The surface that this antibody Fv covered on its target, a bacterial anti-anti-sigma factor, was mostly helical. One part was rich in glutamates, and beside it lay a patch of nonpolar and aromatic side chains. All structures and binding effects described here were computed predictions, not measurements.

The target sequence: MSEVFKVTSRQAGKFIVIAVEGYINNLAGEKVLDEFNRRTAEGYRHFVLNLEKTQLVNSIGVSILIEMIEKTQEFNGSLAFCSLLPIIAKTFKIMGLTQYARVYETEAEAIAG

The starting Fv: VH: QVQLKESGPGLVAPSQSLSITCTVSGFSLTDHSVHWVRQPPGKGLEWLGVIWSSGRTNYNSALMSRLSINRDNSKSQVFLKLNSLQTDDTAIYYCARRGGRQGLSFYYWGQGTLVTVSA VL: DIQMTQSPASLSASVGETVTITCRASENIGILLAWYQHKQGKSPQLLVYNAFNFAEGVPSRFSGSGSGTQFSLKINSLQPEDFGSYYCQHRSTNSVTFGGGTKLEIK

Predicted structure:
């Protein structure tokens, strides 16, 4: 059985880096949100989503990412994206996410910022 | 089940202060912000401000000198205070909460409470 | 702050007609725009979020469209319950802005 979707996270200083592989649709987006919520419950408030291996995102997936941005506003934290494939970067720009969350070329830049 | 309910004084004299309570249930104030919106008679909706789950606030810039929002998390209550009332502060006052998948949109609303500012 | 300009301010139409209400943002807001219905004596009700996504329970005769600075709410085949006021809404980082509203009245 091949798993086409994977979400993991790790601490990098004050940040939690959430790495996402595959296609962010409604089901996958819920797992990303679950990992985000788990780390929020542990007291972390600053997040970087590393989408280096994220190949696709649909509108439901984007809505879930918007929910995550909303939640960081709730607790005065931060959420940024990094390492976007060109199609993902274009989708985020068209949908307005780049106005509400920073996008970095690399994870190193995102956790330095 | 998420619910919000406003409770206010009804009638208030000009130059006095308005206090309205939003009592919430089905969620914790430490997890979700609560927003205030009003509608003067015959006019549109006007956002007043927000208290975030952190306790931080933001206010409509036109009203921020007269407006404060506070809360009591243990009682699940959010308080709106508006000072130096004028007759054009007459409005239906709502508290509202954002929905999850609806992102920045207000999915949950209280029933509203009418406040009339009249001598 | 971002300003939201709605047009028309009021609109008269008959049951069965199709109407379109527009909303213009003073700067690019992507798709981060919502539409609300507000009937006298009731709380506002979310109809559309993210420009074109339906809130739960909203009839399919409603549709939202647009991105950037120009947005529309279309109501096909008006029903008696659709008369009331409609508001667009955008939220910035620190504030929320409603459009001026459109009052939809029975002709």
């Amino acid at each position: 059985m091949s798993e086409v979707f994977k979400v993991t996270s790790r601490q990098a200083g004050k940040f939690i880096v959430i790495a996402v592989e595959g296609y962010i649709n409604n089901l996958a987006g819920e797992k990303v949100l679950d990992e985000f919520n788990r780390r929020t419950a542990e007291g972390y408030r600053h997040f970087v989503l590393n989408l280096e291996k994220t190949q696709l995102v649909n509108s439901i997936g984007v809505s879930i990412l918007i929910e995550m941005i909303e939640k960081t506003q709730e607790f005065n934290g931060s959420l940024a994206f990094c390492s976007l494939l060109p199609i993902i970067a274009k989708t985020f720009k068209i949908m307005g996410l780049t106005q509400y969350a920073r996008v970095y070329e690399t994870e190193a830049e995102a956790i330095a910022g | 089940q998420v619910q919000l309910k406003e409770s206010g004084p009804g009638l208030v004299a000009p130059s006095q202060s308005l206090s309205i309570t939003c009592t919430v249930s089905g969620f914790s104030l430490t997890d979700h912000s609560v927003h205030w919106v009003r509608q003067p008679p015959g006019k549109g909706l006007e956002w007043l401000g927000v208290i975030w789950s952190s306790g931080r606030t933001n206010y409509n810039s036109a009203l921020m000198s007269r407006l404060s929002i506070n809360r009591d998390n243990s009682k699940s209550q959010v308080f709106l205070k508006l000072n130096s009332l004028q007759t054009d502060d007459t409005a239906i006052y709502y508290c509202a909460r954002r929905g999850g998948r609806q992102g920045l949109s207000f999915y949950y609303w209280g029933q509203g409470t009418l406040v009339t500012v009249s001598a | 702050d971002i300003q939201m300009t709605q047009s028309p301010a009021s609109l008269s139409a008959s049951v069965g007609e199709t109407v379109t209400i527009t909303c213009r943002a003073s700067e690019n807001i992507g798709i981060l725009l919502a539409w609300y219905q507000h009937k006298q004596g009731k709380s506002p009700q979310l109809l559309v979020y993210n420009a074109f996504n339906f809130a739960e329970g909203v009839p399919s005769r409603f549709s939202g469209s647009g991105s950037g600075t120009q947005f529309s709410l279309k109501i096909n085949s008006l029903q008696p319950e659709d008369f009331g006021s409609y508001y667009c809404q955008h939220r910035s980082t620190n504030s929320v802005t409603f459009g001026g509203g459109t009052k939809l009245e029975i002709k």

Residues are numbered sequentially along each chain, not by an antibody scheme. Binder residues carry VH or VL, and unprefixed residues belong to the target.

In the starting model, VH S33, VH S53 and VH S54 hydrogen-bonded to E74, with VH W52 packed alongside. VH R98 formed a salt bridge with E70, and VH R101 bridged to E30 and E67. CDR-L1 lay against M95, Q99 and Y100. This Fv was the first running best, and each design was made from the running best and compared with it.

Predicted binding after VL L32I was on par with that of the running best. The CDR-L1 leucine had packed on Y100, and isoleucine kept that contact while also reaching I66. Rearranging a nonpolar side chain of the same size apparently changed little, and the leucine stayed.

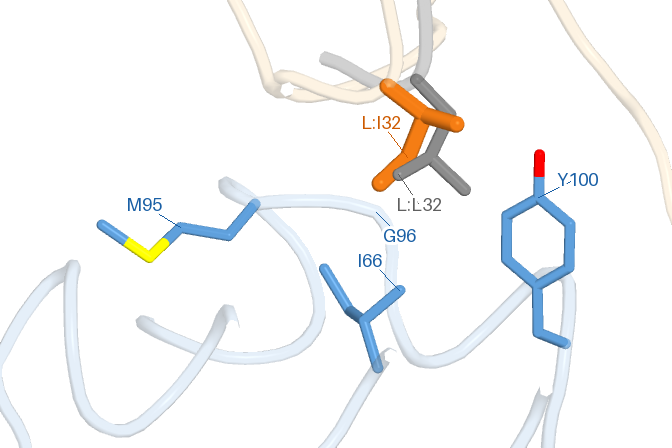
VL L32I is shown near I66, M95, G96 and Y100, with the old side chain gray, the new one orange and target residues blue. In every panel, a dashed line is a polar contact in that particular model; the text goes by what most predictions agree on, which may be fewer bonds.

With VH G99R and VL G30L, engagement with the target was predicted to be severely impaired. The CDR-H3 glycine had made no lasting contact, the CDR-L1 glycine had only grazed I94, M95, G96 and Q99, and the variant could not be placed reliably. Glycine fits tight spaces and unusual backbone turns, so either substitution might have disturbed its loop.

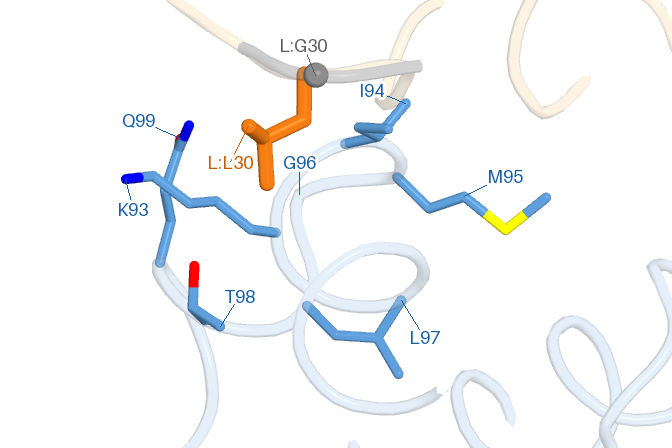
VL G30L is shown beside the target stretch from K93 to Q99.

The computed outcome of VH S53H was strongly negative for binding. This CDR-H2 serine had packed on E74 and hydrogen-bonded to its backbone, whereas histidine left no trustworthy complex. The ring was probably too large for a position so close to the target's main chain.

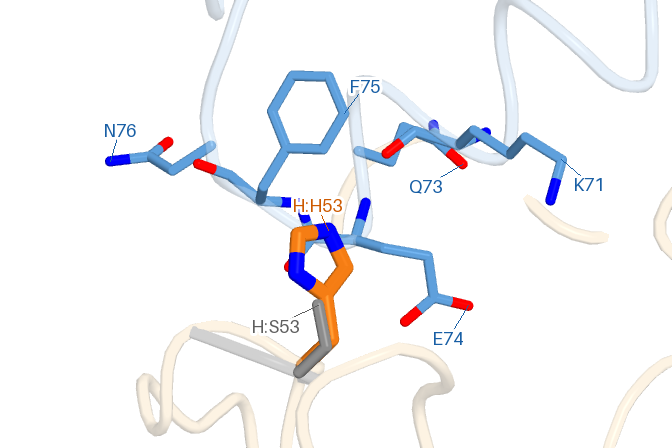
VH S53H is shown with K71, Q73, E74, F75 and N76.

Under VL S92K, the modelled interface became neither stronger nor weaker. Serine and lysine alike only brushed Y100 from CDR-L3. The added charge found no evident partner, and the substitution was not kept.

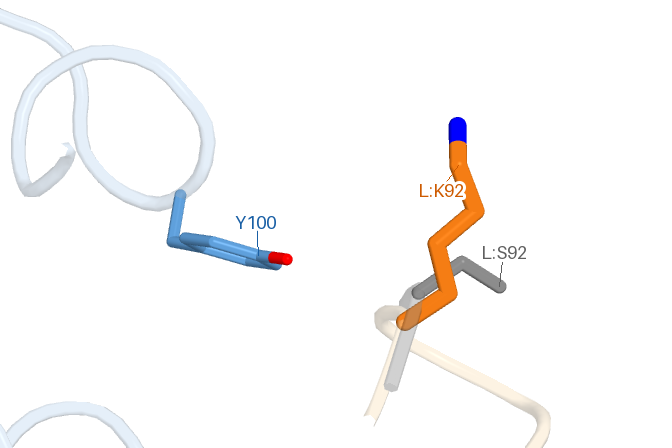
VL S92K is shown next to Y100.

Binding after VH S53R and VH R98V was predicted to be far worse than that of the running best. The pair replaced the small serine at E74 and removed the CDR-H3 arginine that had bridged to E70, and no credible binding arrangement emerged. Crowding, as suspected for histidine, and the missing charge were both plausible causes.

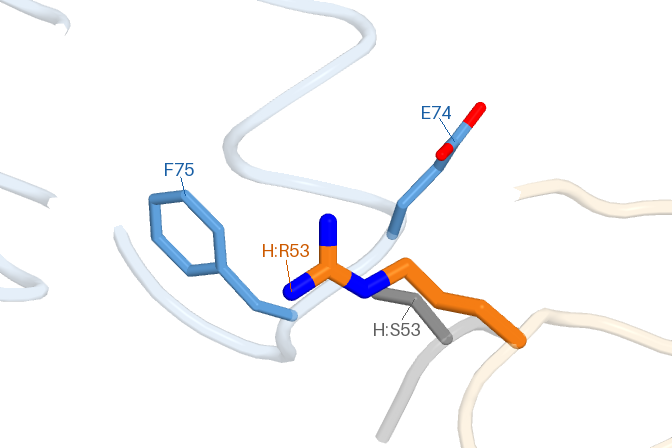
VH S53R is shown with E74 and F75.

When the binder took on VL I31F and VL L32F, its predicted engagement was impaired. VL F32 packed on I66 and G96 as well as Y100, and VH L104 gained contact with Y100. VL F31 still packed on M95 but lost the isoleucine's backbone-to-backbone hydrogen bond to it. That loss may have outweighed the added packing, although this design could not separate the substitutions.

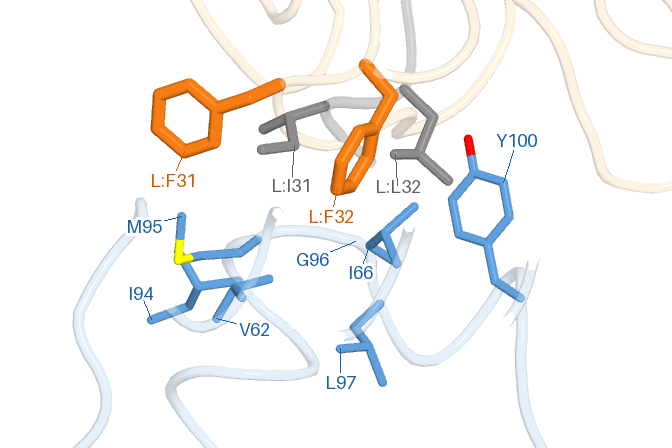
VL I31F and VL L32F are shown among I66, M95, G96, L97 and Y100.

For VH R101H with VL I31L, the computed outcome was negative for binding. Histidine hydrogen-bonded to E30 and packed on E30 and I64, but being shorter and mostly neutral, it did not reproduce the salt bridges to E30 and E67. VL L31 kept the packing on M95 without the backbone bond. Elsewhere, VH S33 lost its hydrogen bonds to E74 while VH S53 gained one, so the cost could have had several sources.

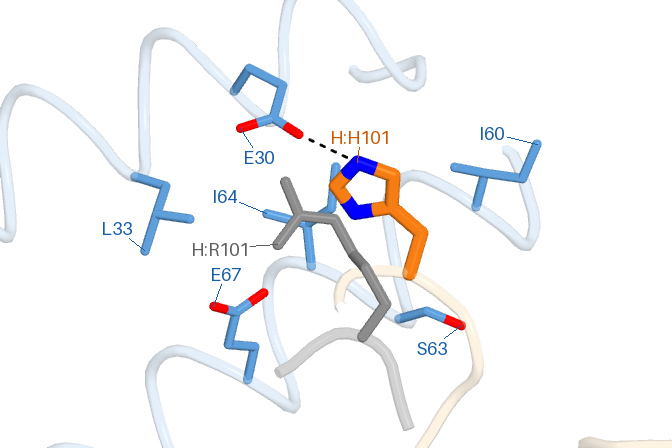
VH R101H is shown with E30, L33, S63, I64 and E67.

Under VH S53R and VH L104R, the interface was predicted to become much weaker. The serine had bonded to E74, the CDR-H3 leucine had lacked a consistent contact, and the variant had no dependable placement. Bulk at VH position 53 was again a suspect, leaving the effect of VH L104R unknown.

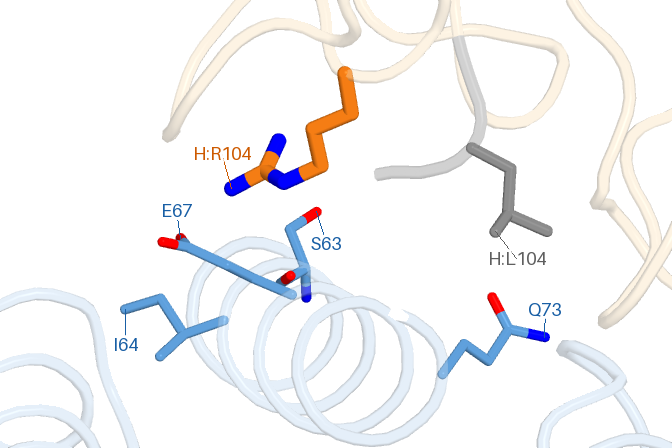
VH L104R is shown near S63, I64, E67 and Q73.

Modelled binding after VH R56S and VL T93V was worse than that of the running best. The CDR-H2 arginine had hydrogen-bonded to the Q73 backbone and packed on N76, which serine scarcely reached. In CDR-L3, valine packed on Y100, where threonine had only skimmed Q73 and Y100. That nonpolar gain apparently did not make up for the arginine's lost reach.

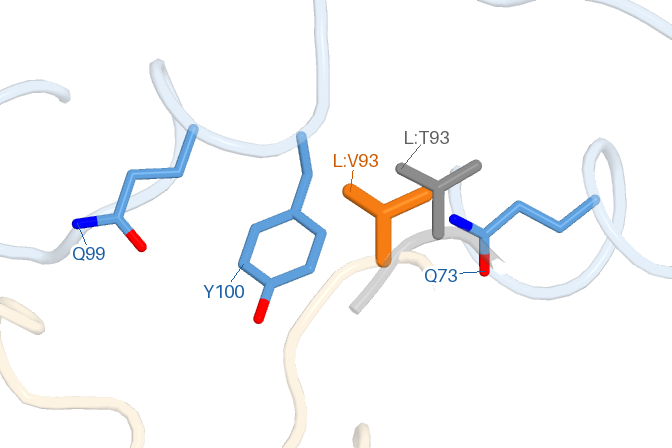
VL T93V is shown with Q73, Q99 and Y100.

With VH H32T and VH G100E, engagement was predicted to be enhanced, and this design became the running best. Before and after, VH position 32 in CDR-H1 hardly met E74, and VH position 100 in CDR-H3 hardly met E67. Elsewhere, VH R98 moved its salt bridge from E70 to E67, and VL F52 packed on S59. The direct contacts did not explain the gain, which may have come from a shift in the loops.

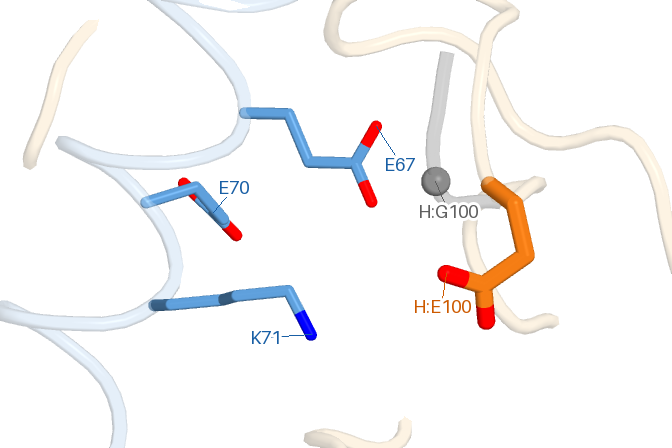
VH G100E is shown near E67, E70 and K71.

The computed outcome of VH R101D was sharply negative for binding. Arginine had packed on E30 and formed a salt bridge with it, while the aspartate variant gave no convincing complex. Reversing the charge presumably turned attraction into repulsion among the target's glutamates.

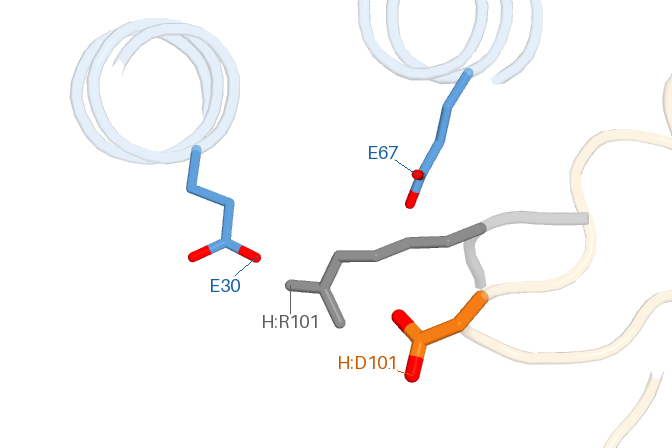
VH R101D is shown with E30 and E67.

Under VH S54T and VL G30N, the modelled interface became far weaker. The serine had shared a backbone hydrogen bond with E74 and packed on F75, and the glycine had lain lightly against I94, M95 and G96. The variant could not be positioned with confidence. Both substitutions added bulk near the target, and either might have been responsible.

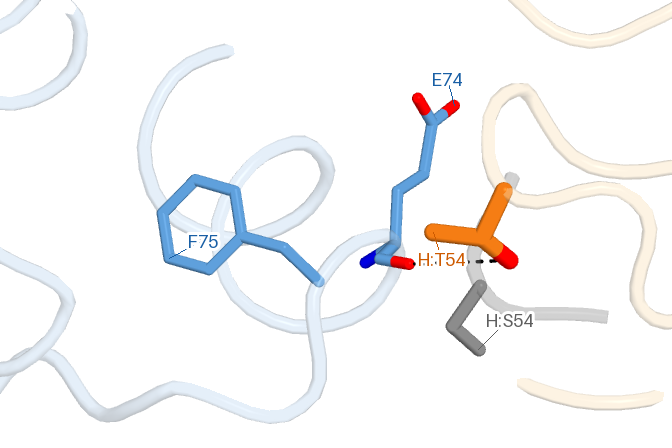
VH S54T is shown beside E74 and F75.

Predicted binding after VL F52D and VL T93S roughly matched that of the running best. Aspartate in CDR-L2 gave up the phenylalanine's packing on S59. Serine lost the packing that threonine by then made on Y100, but kept its backbone hydrogen bond to Q73. Both lost contacts seemed dispensable, and the running best stood.

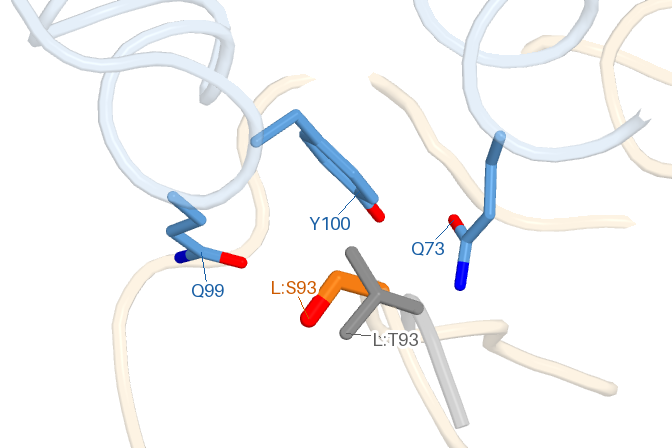
VL T93S is shown with Q73, Q99 and Y100.

When the binder took on VH R98L, its engagement was predicted to be impaired. Leucine preserved the packing on E70 but could not form the salt bridge to E67, and VL F52 lost contact with S59. The arginine had also sat near the like charge of K71, yet its attraction to glutamate apparently mattered more.

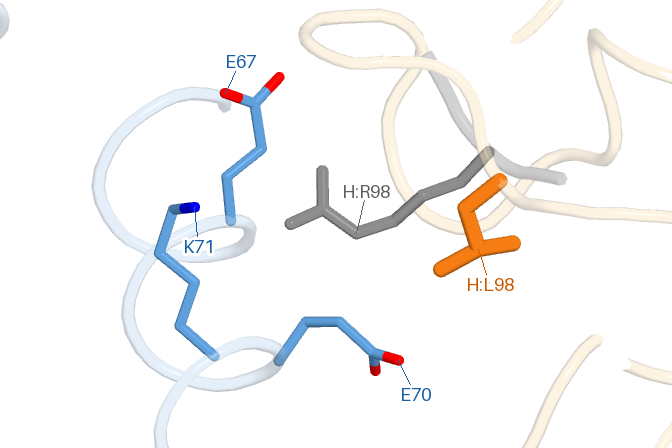
VH R98L is shown with E67, E70 and K71.

For VL T93K, the computed outcome was positive for binding, and the lysine was carried forward. It kept the backbone hydrogen bond to Q73 and dropped the packing on Y100. VH R101 gained packing on E67, while VH R56 lost its bond to the Q73 backbone. Extra positive charge may have suited the acidic surface, but lysine made no salt bridge and the contacts gave no clear explanation.

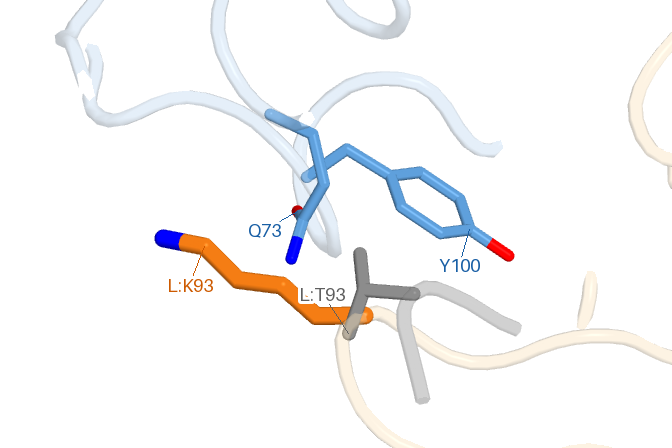
VL T93K is shown next to Q73 and Y100.

Under VL L32F, the predicted interface became stronger, giving a new running best. Leucine had packed on G96 and Y100, and phenylalanine extended this to I66 and L97, although VL H90 lost a hydrogen bond to Y100. The ring probably filled the nonpolar patch better than leucine or isoleucine. This also cast suspicion on VL I31F in the earlier pairing, though the background had since changed.

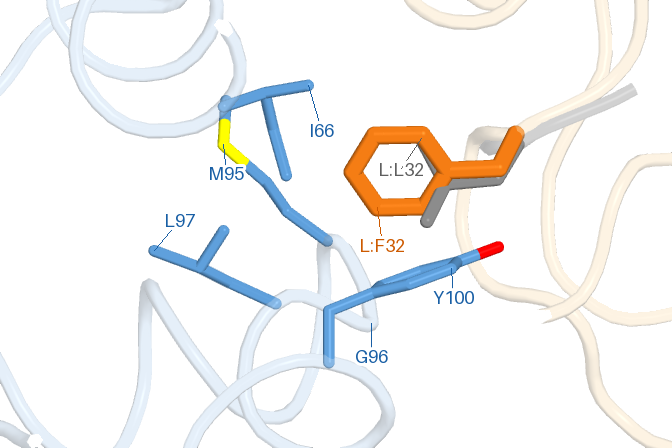
VL L32F is shown among I66, M95, G96, L97 and Y100.

Computed binding after VH T32Y and VH S53G was level with that of the running best, so neither was kept. Tyrosine, like threonine, made only glancing contact with E74. Glycine retained a hydrogen bond to E74 through its own backbone but lost the serine's side-chain bond and packing, while VH R101 regained a salt bridge to E67. Small size thus seemed to matter more than the hydroxyl at VH position 53.

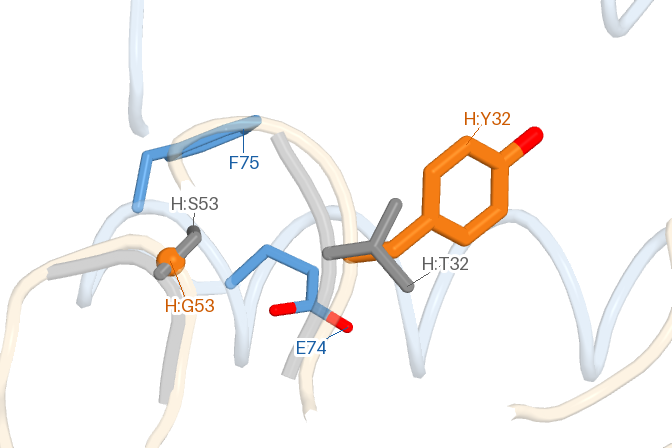
VH S53G and VH T32Y are shown with E74 and F75.

The best design overall carried VH H32T, VH G100E, VL T93K and VL L32F. Its complex was modelled with confidence, and its predicted binding was far better than that of the starting Fv.

The final sequence: VH: QVQLKESGPGLVAPSQSLSITCTVSGFSLTDTSVHWVRQPPGKGLEWLGVIWSSGRTNYNSALMSRLSINRDNSKSQVFLKLNSLQTDDTAIYYCARRGERQGLSFYYWGQGTLVTVSA VL: DIQMTQSPASLSASVGETVTITCRASENIGIFLAWYQHKQGKSPQLLVYNAFNFAEGVPSRFSGSGSGTQFSLKINSLQPEDFGSYYCQHRSKNSVTFGGGTKLEIK

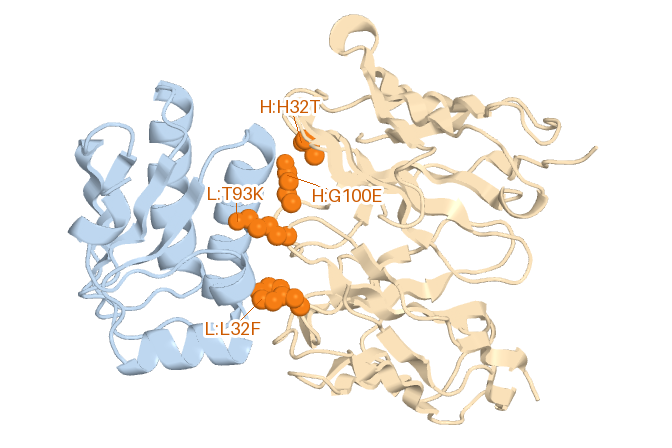
The whole final complex is shown with the target pale blue, the binder pale orange and the side chains that differ from the start as orange spheres.

Against this target, the predictions favored long, positive side chains facing E30, E67 and E70, supplied by VH R98 and VH R101. Around E74 they favored close hydrogen bonding from VH S33, VH S53 and VH S54, with VH W52 packed alongside. The patch formed by I66, G96, L97 and Y100 suited an aromatic ring at VL position 32, next to VL I31 with its backbone bond to M95. Lysine was preferred at VL position 93, beside Q73.

The predictions argued most directly against bulk at VH position 53, a negative charge at VH position 101 and a nonpolar replacement for VH R98. Changes to VL G30, VL I31, VH S54, VH R56 and VH G99 appeared only in unfavorable pairs, so the evidence for preserving each of those residues was less certain.